The target is a bacterial GNAT family acetyltransferase: MNARPLTKDQYDSAVSLWTTTGLTRPWNDPMDELLRAMNGPTSTVLGYSLDGDLIATAMVGHDGHRGWVYYLAVAPDRQESGLGRLMMEACEQWLIERGAVKVQLMIRSDNSPVIGFYDQLGYELSDVQVRAKWLKAGDHAHTGSAAL

The starting binder is a nanobody, numbered sequentially rather than by an antibody scheme: DVQLVESGGGLVQAGGSLRLSCAASGFTFSDQNMYWGRQAPGKGREWVSGISPDGKYSAYASSVKGRFTISRDNAKNTLYLQMNNLKPEDTALYYCAKLESDEPDYNNLILFLYWGQGTQVTVSS

The two are predicted to dock like this:
Amino acid sequence: MNARPLTKDQYDSAVSLWTTTGLTRPWNDPMDELLRAMNGPTSTVLGYSLDGDLIATAMVGHDGHRGWVYYLAVAPDRQESGLGRLMMEACEQWLIERGAVKVQLMIRSDNSPVIGFYDQLGYELSDVQVRAKWLKAGDHAHTGSAAL
Amino acid sequence: DVQLVESGGGLVQAGGSLRLSCAASGFTFSDQNMYWGRQAPGKGREWVSGISPDGKYSAYASSVKGRFTISRDNAKNTLYLQMNNLKPEDTALYYCAKLESDEPDYNNLILFLYWGQGTQVTVSS
Repeated sequence: MNARPLTKDQYDSAVSLWTTTGLTRPWNDPMDELLRAMNGPTSTVLGYSLDGDLIATAMVGHDGHRGWVYYLAVAPDRQESGLGRLMMEACEQWLIERGAVKVQLMIRSDNSPVIGFYDQLGYELSDVQVRAKWLKAGDHAHTGSAAL
Repeated sequence: DVQLVESGGGLVQAGGSLRLSCAASGFTFSDQNMYWGRQAPGKGREWVSGISPDGKYSAYASSVKGRFTISRDNAKNTLYLQMNNLKPEDTALYYCAKLESDEPDYNNLILFLYWGQGTQVTVSS
């Protein structure tokens, strides 16, 4: 039991968790992303709380074709507690209930421990290239900005 | 070269306070999440606190919540940790840290940090 869509009083805590788990970057506005995910009809941000503290999140959504997960985060002092698996299972159930048949995510190719985590959950490599284009001008080149 | 230089450690009685500073150079400080961690004798490093680039978002390990306050001054490229109501179990080498890589990970469960040299905090009973 227990992962559920964030309530508004948890939005700041979710962005704080994303910050402290190293998921945010200056070229993305995490609160804007959170609000779009929560307010959109095909997405949400799931949260897990213990003793009133938000300690894990996952952003989950679908685009008519595939489910997607972003911002899987577990509080640094709660990692290796099974919360990552719990959150991914909650995302999968959320998607199944909405008719999705496949879920996808992206992992940096040099992040072997995270790849291993998802391998254990049955996520397989999809041998494709991801191509990206910035739609909003900014100083991406000066901040290491080839990044997705 | 990235440099993170901590200062402000020392010996303090239980119940006392200290303020740690971290002078940062070699990167654009105002663009980075910043972190404090610590390592007690005979133990591994543990995360203590983190703060967003603009200072708006922060979080704390449960063991220090309510006693420690992270802050930053982007004009001075300096990170701070105000430590109040110190306990003997807070005795540790305290480190300033930043993310090890600029590449984003939207699904990363492991926090990889570049660490400074550390400043010793010793809390006596």

All structures and binding effects here are computed, and would need experiments to confirm them.

Q: In the binder's CDR3, D105 forms a salt bridge with target R108 and a hydrogen bond to N111, while binder N107 bonds to the target's V69 backbone and touches Y118. What do D105E and N107P do to complex formation?

A: It is predicted to be strongly disfavoured, so the starting design remains the running best. The variant has no reliable placement on the target. Proline removes the bonding amide and constrains the loop, and glutamate may overreach its partners, so either could be responsible.

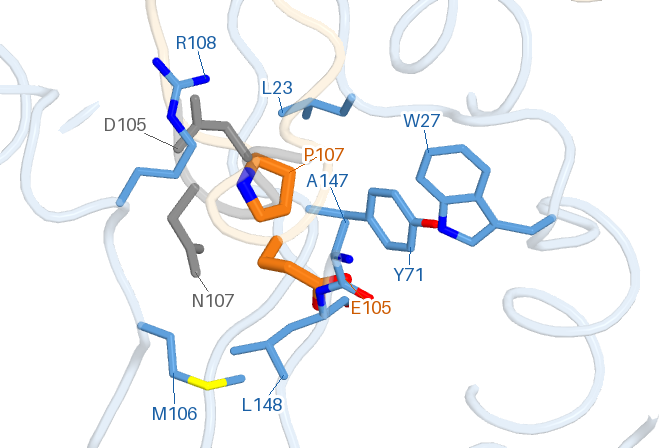
D105E and N107P, overlaid on the earlier pose near target Y71, M106 and R108, with old side chains gray, new ones orange and target residues blue. Here and below, any dashes link polar atoms that lie close in one sampled model; the text goes by what most predictions agree on, which may be fewer bonds.

Q: Binder Y106, in CDR3, lies against target Y70, Y71 and L148 and hydrogen-bonds to N28 and the L148 backbone. Should Y106L bind worse than the running best?

A: Yes, it is expected to bind worse. Leucine keeps the backbone pairing with target Y71 and L72 and touches L23, Y70 and Y71, but loses N28 and L148. Tyrosine's reach and hydroxyl probably matter here.

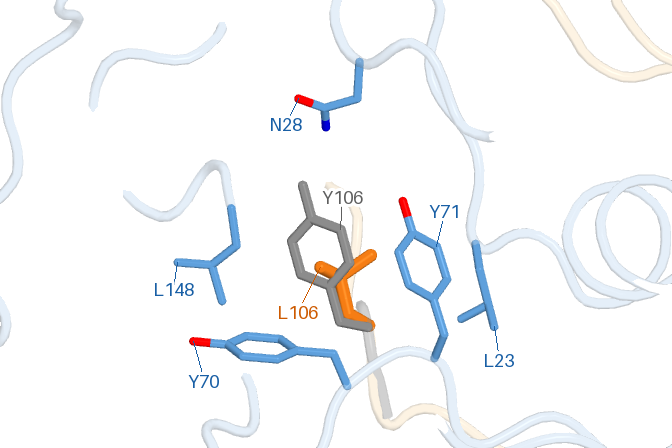
Y106L among target L23, N28, Y70, Y71 and L148.

Q: Good or bad for binding: D105W, which replaces the CDR3 aspartate paired with target R108 and N111?

A: Bad, by prediction. Tryptophan rests against target G22, R108 and N111 without the salt bridge or hydrogen bond. Nearby, binder N107 gains contact with target L72, but binder S101 and Y106 lose their bonds to target R25 and N28. Extra surface seems a poor substitute for a small, charged partner.

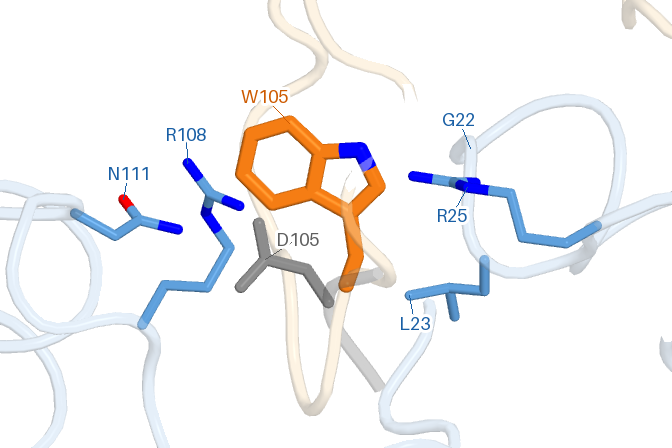
D105W beside target G22, R108 and N111.

Q: Binder S52 in CDR2 touches target T19, and binder S101 in CDR3 bonds through its backbone to target R25. Is it true, as my colleague thinks, that S52Q with S101W binds more poorly than the running best?

A: Yes, predicted binding is far poorer. No dependable pose emerges, so the new contacts are unknown. Both edits enlarge a small residue, which suggests crowding without showing where.

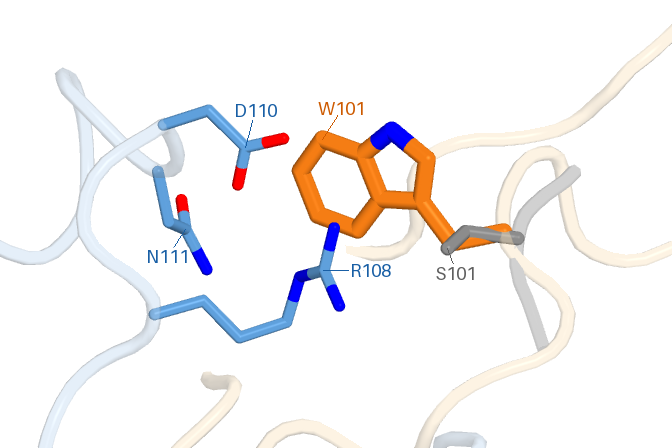
S101W near target R108, D110 and N111.

Q: Binder Y35 in CDR1 bonds to the target's T19 backbone and touches T20, while the backbone of binder D102 in CDR3 bonds to target R25. Briefly: Y35L plus D102T, and binding?

A: The pair impairs predicted binding and leaves the pose uncertain. Leucine lacks tyrosine's hydroxyl, and threonine removes a negative charge near an arginine. This design cannot tell us whether one loss or both matter.

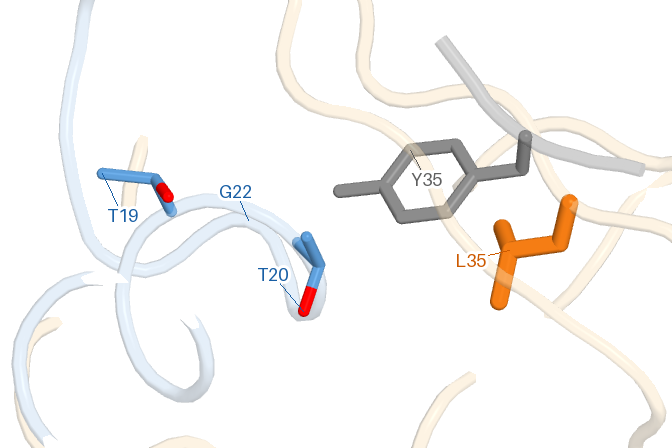
Y35L beside target T19, T20 and G22.

Q: Binder A59 in CDR2 rests on target T20, and binder N108 in CDR3 bonds to target N111 and touches V114. How do A59H and N108L affect complex formation?

A: It is predicted to be disfavoured, with no trustworthy model of the contacts. Histidine may be too large for the space beside target T20, or leucine may leave a polar partner unsatisfied.

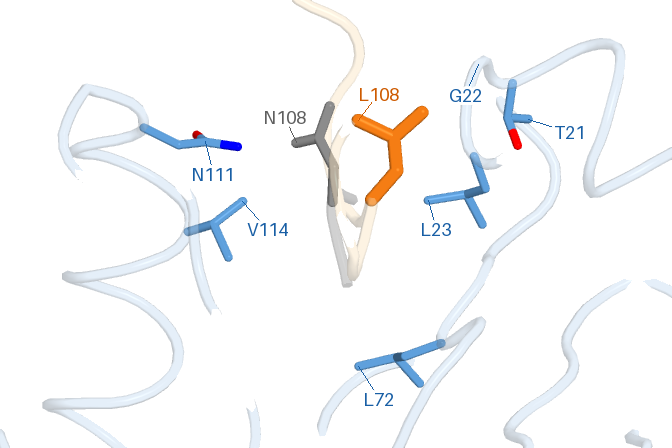
N108L among target T21, L72, N111 and V114.

Q: In CDR3, N107 bonds to the target's V69 backbone, and binder L109 sits against target L72, V74 and F117. Should N107T with L109F bind worse than the running best?

A: Yes, it is computed to be worse. Threonine touches target V69, Y70 and Y118 and bonds to the M106 backbone, while phenylalanine keeps leucine's partners and adds packing against target A73 and Q79. However, binder Y106 loses its backbone pairing with target L72, so the new packing may come at the price of displacing the loop.

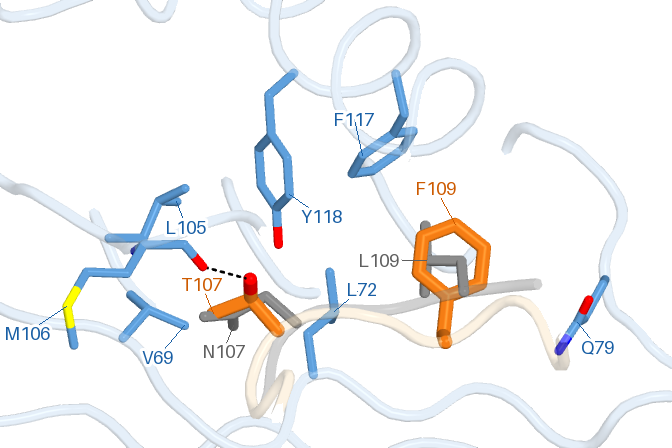
N107T and L109F with target V69, L72, Q79, F117 and Y118.

Q: Binder S52 in CDR2 touches target T19, while E103 in CDR3 lies along target R108 and bonds through its backbone to R25 and R108. Good or bad for binding: S52A with E103G?

A: Bad, in the prediction. Alanine still touches target T19, but glycine keeps only the bond to R25. Binder S101 also lets go of target R25, and binder Y106 of target N28. A looser CDR3 is a plausible cause, although S52A may contribute.

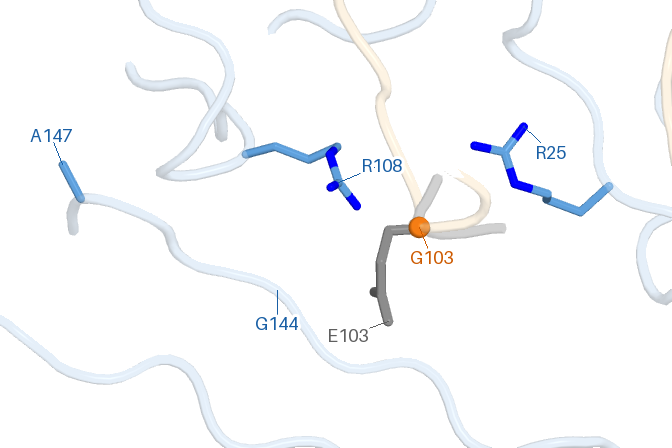
E103G near target R25 and R108.

Q: Binder N33 in CDR1 hydrogen-bonds to target T24 and the T19 backbone, and the backbone of binder S101 bonds to target R25. My colleague expects N33H with S101G to bind more poorly than the running best. Do you agree?

A: Yes, it is predicted to bind far more poorly, and it finds no convincing pose. The histidine ring may fit badly against the target, while glycine may make CDR3 too flexible.

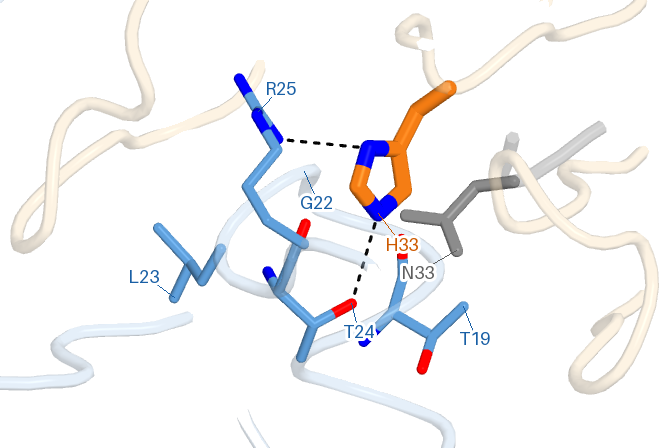
N33H beside target T19, G22 and T24.

Q: Binder N107 offers its amide to the target's V69 backbone and touches Y118. Briefly: N107L and binding?

A: It impairs modelled binding. Leucine nestles among target V69, Y70, L72, L105 and Y118, but the hydrogen bond is gone, as are those from binder S101 to target R25 and binder Y106 to target N28. Asparagine probably positions the loop in a way that hydrophobic contact does not.

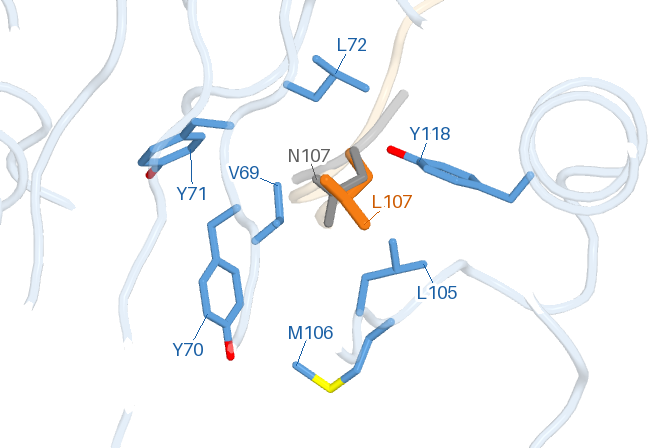
N107L among target V69, Y70, L72, L105 and Y118.

Q: Binder A59 in CDR2 touches target T20, and L99, early in CDR3, touches target G22. What is the effect of A59S and L99Y on complex formation?

A: It is predicted to be heavily disfavoured, and the binder cannot be placed with confidence. Packing against glycine means lying close to the target's main chain, so tyrosine may lack room, though the more polar serine could also cost something.

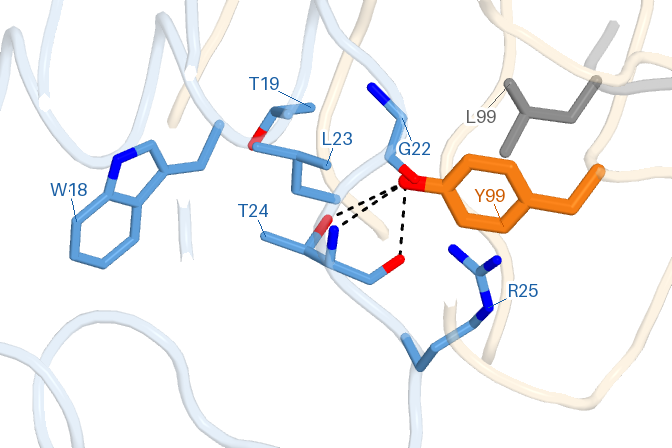
L99Y near target W18, T19, G22 and T24.

Q: N33Q lengthens the CDR1 amide that bonds to target T24 and the T19 backbone. Should this design bind worse than the running best?

A: Yes, weaker binding is predicted, with no settled pose. Glutamine offers the same chemistry one carbon farther out, so the likely problem is length, which would also fit the earlier histidine design.

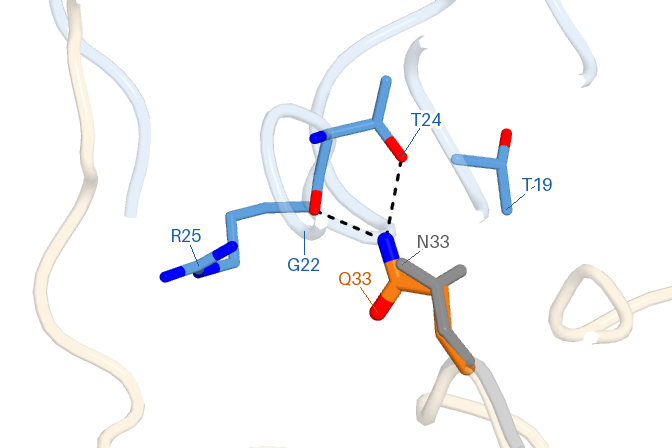
N33Q beside target T19, G22, T24 and R25.

Q: Binder N33 bonds to target T19 and T24, and I110 in CDR3 leans on target P113. Good or bad for binding: N33P with I110N?

A: Good: predicted binding improves, and this design becomes the running best. P33 rests on target T20, and binder N110 still touches target P113. Binder Y35 moves its bond from the target's T19 backbone to that of T20, binder D105 gains a backbone pairing with target G22, and binder P53 replaces D31 against target P26. Compact proline may let the binder settle differently, but the two edits share the credit.

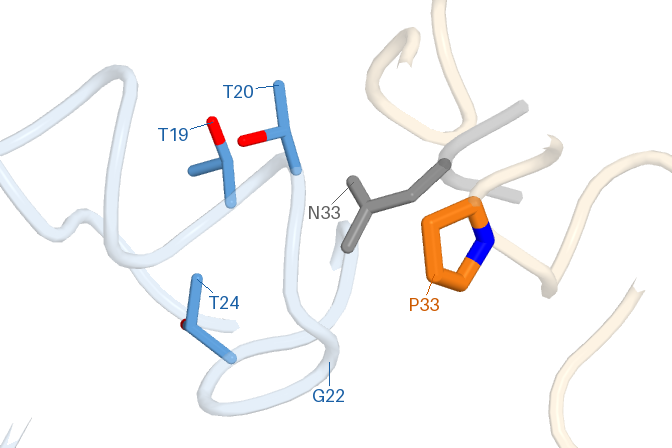
N33P with target T19, T20, G22 and T24.

Q: In the new running best, CDR3 sits differently. Its P104 touches target R25, and its N108 lies against target L23 and A73, hydrogen-bonding with T21, L72, V74 and Q79. Is my colleague correct that P104D with N108T binds more poorly?

A: Yes, the computed binding is far poorer, and no reliable pose remains. Short, branched threonine probably cannot reproduce asparagine's bonds, and losing proline may also relax the loop.

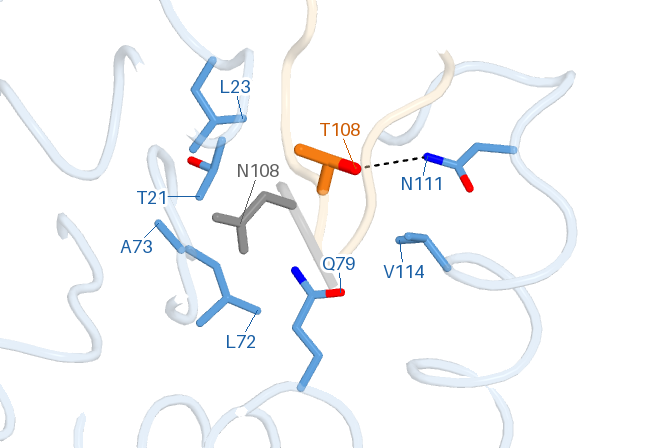
N108T among target T21, L23, L72, A73 and Q79.

Q: Binder Y35 in CDR1 now touches target T20 and bonds to its backbone, while E100 in CDR3 has no consistent target contact. Briefly: Y35L plus E100Q, and binding?

A: The pair improves predicted binding, and both edits are carried forward. Leucine only grazes target T20, and glutamine finds no lasting partner. Framework K65 gains a salt bridge with target D53, while binder E103 loses its backbone bond to target R25. These contacts do not readily explain the gain. Y35L fared worse alongside D102T, so its companion edit or the surrounding design seems to matter.

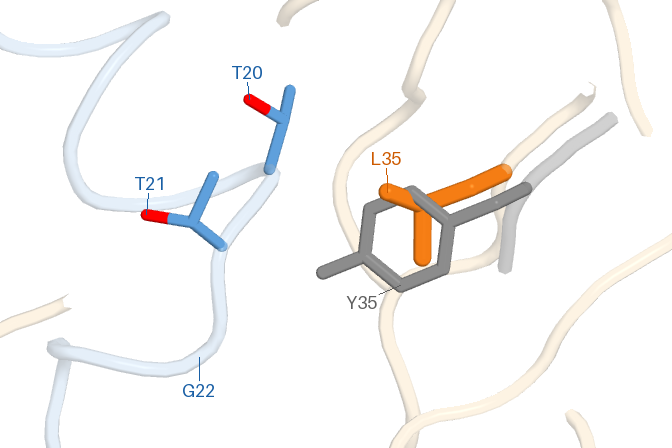
Y35L beside target T20, T21 and G22.

Q: Binder F112, late in CDR3, lies against target N111 and P113. What does F112K do to complex formation?

A: It is predicted to be favoured, and the edit joins the running best. Lysine makes no persistent target contact. Binder L99, E103 and N108 gain packing against target T21, R108 and V74 respectively, while binder S101 loses a bond to target R108. Swapping the ring for a side chain comfortable in water may let the rest of the loop seat better.

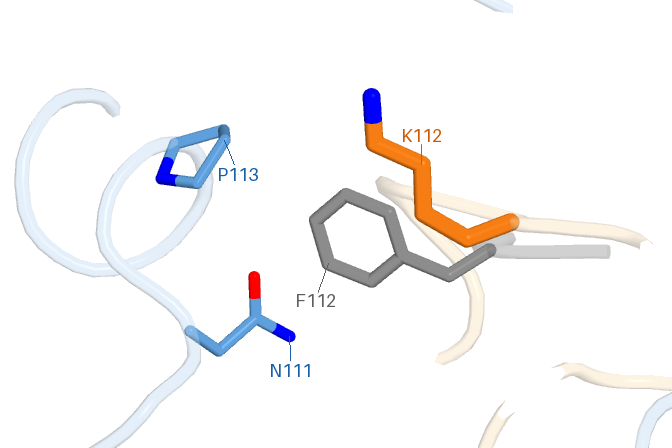
F112K near target N111 and P113.

Q: Binder Y106 now rests on target M106, I107 and R108, and binder N108 keeps its bonds to target T21, L72, V74 and Q79. Should Y106W with N108T bind worse than the running best?

A: Yes, it is predicted to be far worse, and neither edit is kept. Tryptophan touches target Y70, M106 and L148 and pairs with the Y71 backbone. Threonine retains only target L23 and the backbone pairing with L72. Binder S58 and N110 also lose their bonds to target S16 and N111. Both designs containing N108T fall sharply, which points to asparagine's network, although neither tests that edit alone.

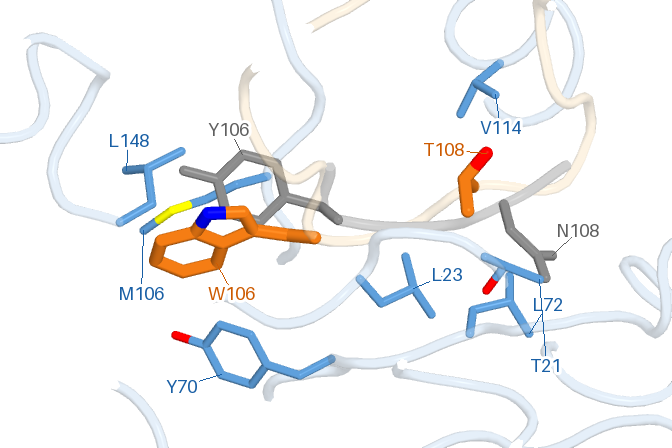
Y106W and N108T with target T21, L23, Y70, L72, M106 and L148.

The best design overall carries N33P, Y35L, E100Q, I110N and F112K. Its interface is modelled with confidence, and it is predicted to bind far better than the start.

Its sequence is: DVQLVESGGGLVQAGGSLRLSCAASGFTFSDQPMLWGRQAPGKGREWVSGISPDGKYSAYASSVKGRFTISRDNAKNTLYLQMNNLKPEDTALYYCAKLQSDEPDYNNLNLKLYWGQGTQVTVSS

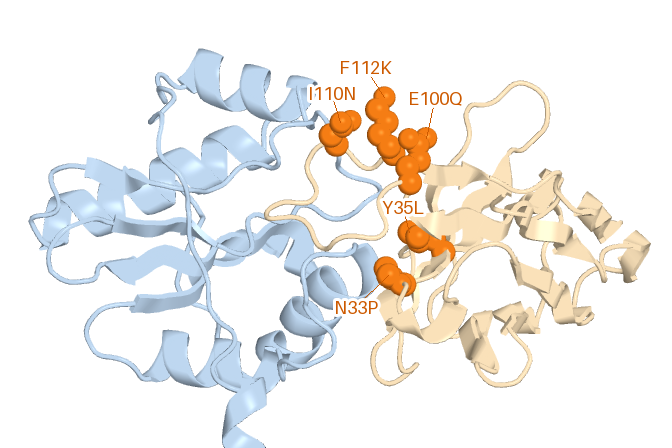
The whole final complex, with the target pale blue, the binder pale orange and side chains that differ from the start as orange spheres.

Q: What does this target want from a binder?

A: The predictions favour an interface carried by CDR3, with well-fitted polar side chains at its centre. Asparagine at binder position 108 bonds with target T21, L72, V74 and Q79. Aspartate at 105 meets target G22, R108 and N111, while tyrosine at 106 and asparagine at 107 each outperform leucine in the starting design. Binder L109 supplies hydrophobic contact with target L72, V74 and F117, and binder L111 with target T21 and P76.

Around target S16, T19 and T20, the favoured design has compact residues, with proline at 33, serine at 52 and alanine at 59, supported by binder Y57 and S58. Lysine is preferred to phenylalanine at 112, whereas binder P33, L35, Q100 and N110 are supported only as parts of paired edits. The predictions argue against longer side chains at 33, glycine at 101 or 103, and added bulk at 99 or 101, though the evidence on those CDR3 positions also comes from pairs. Above all, they discourage trading the central loop's hydrogen bonds for more hydrophobic surface.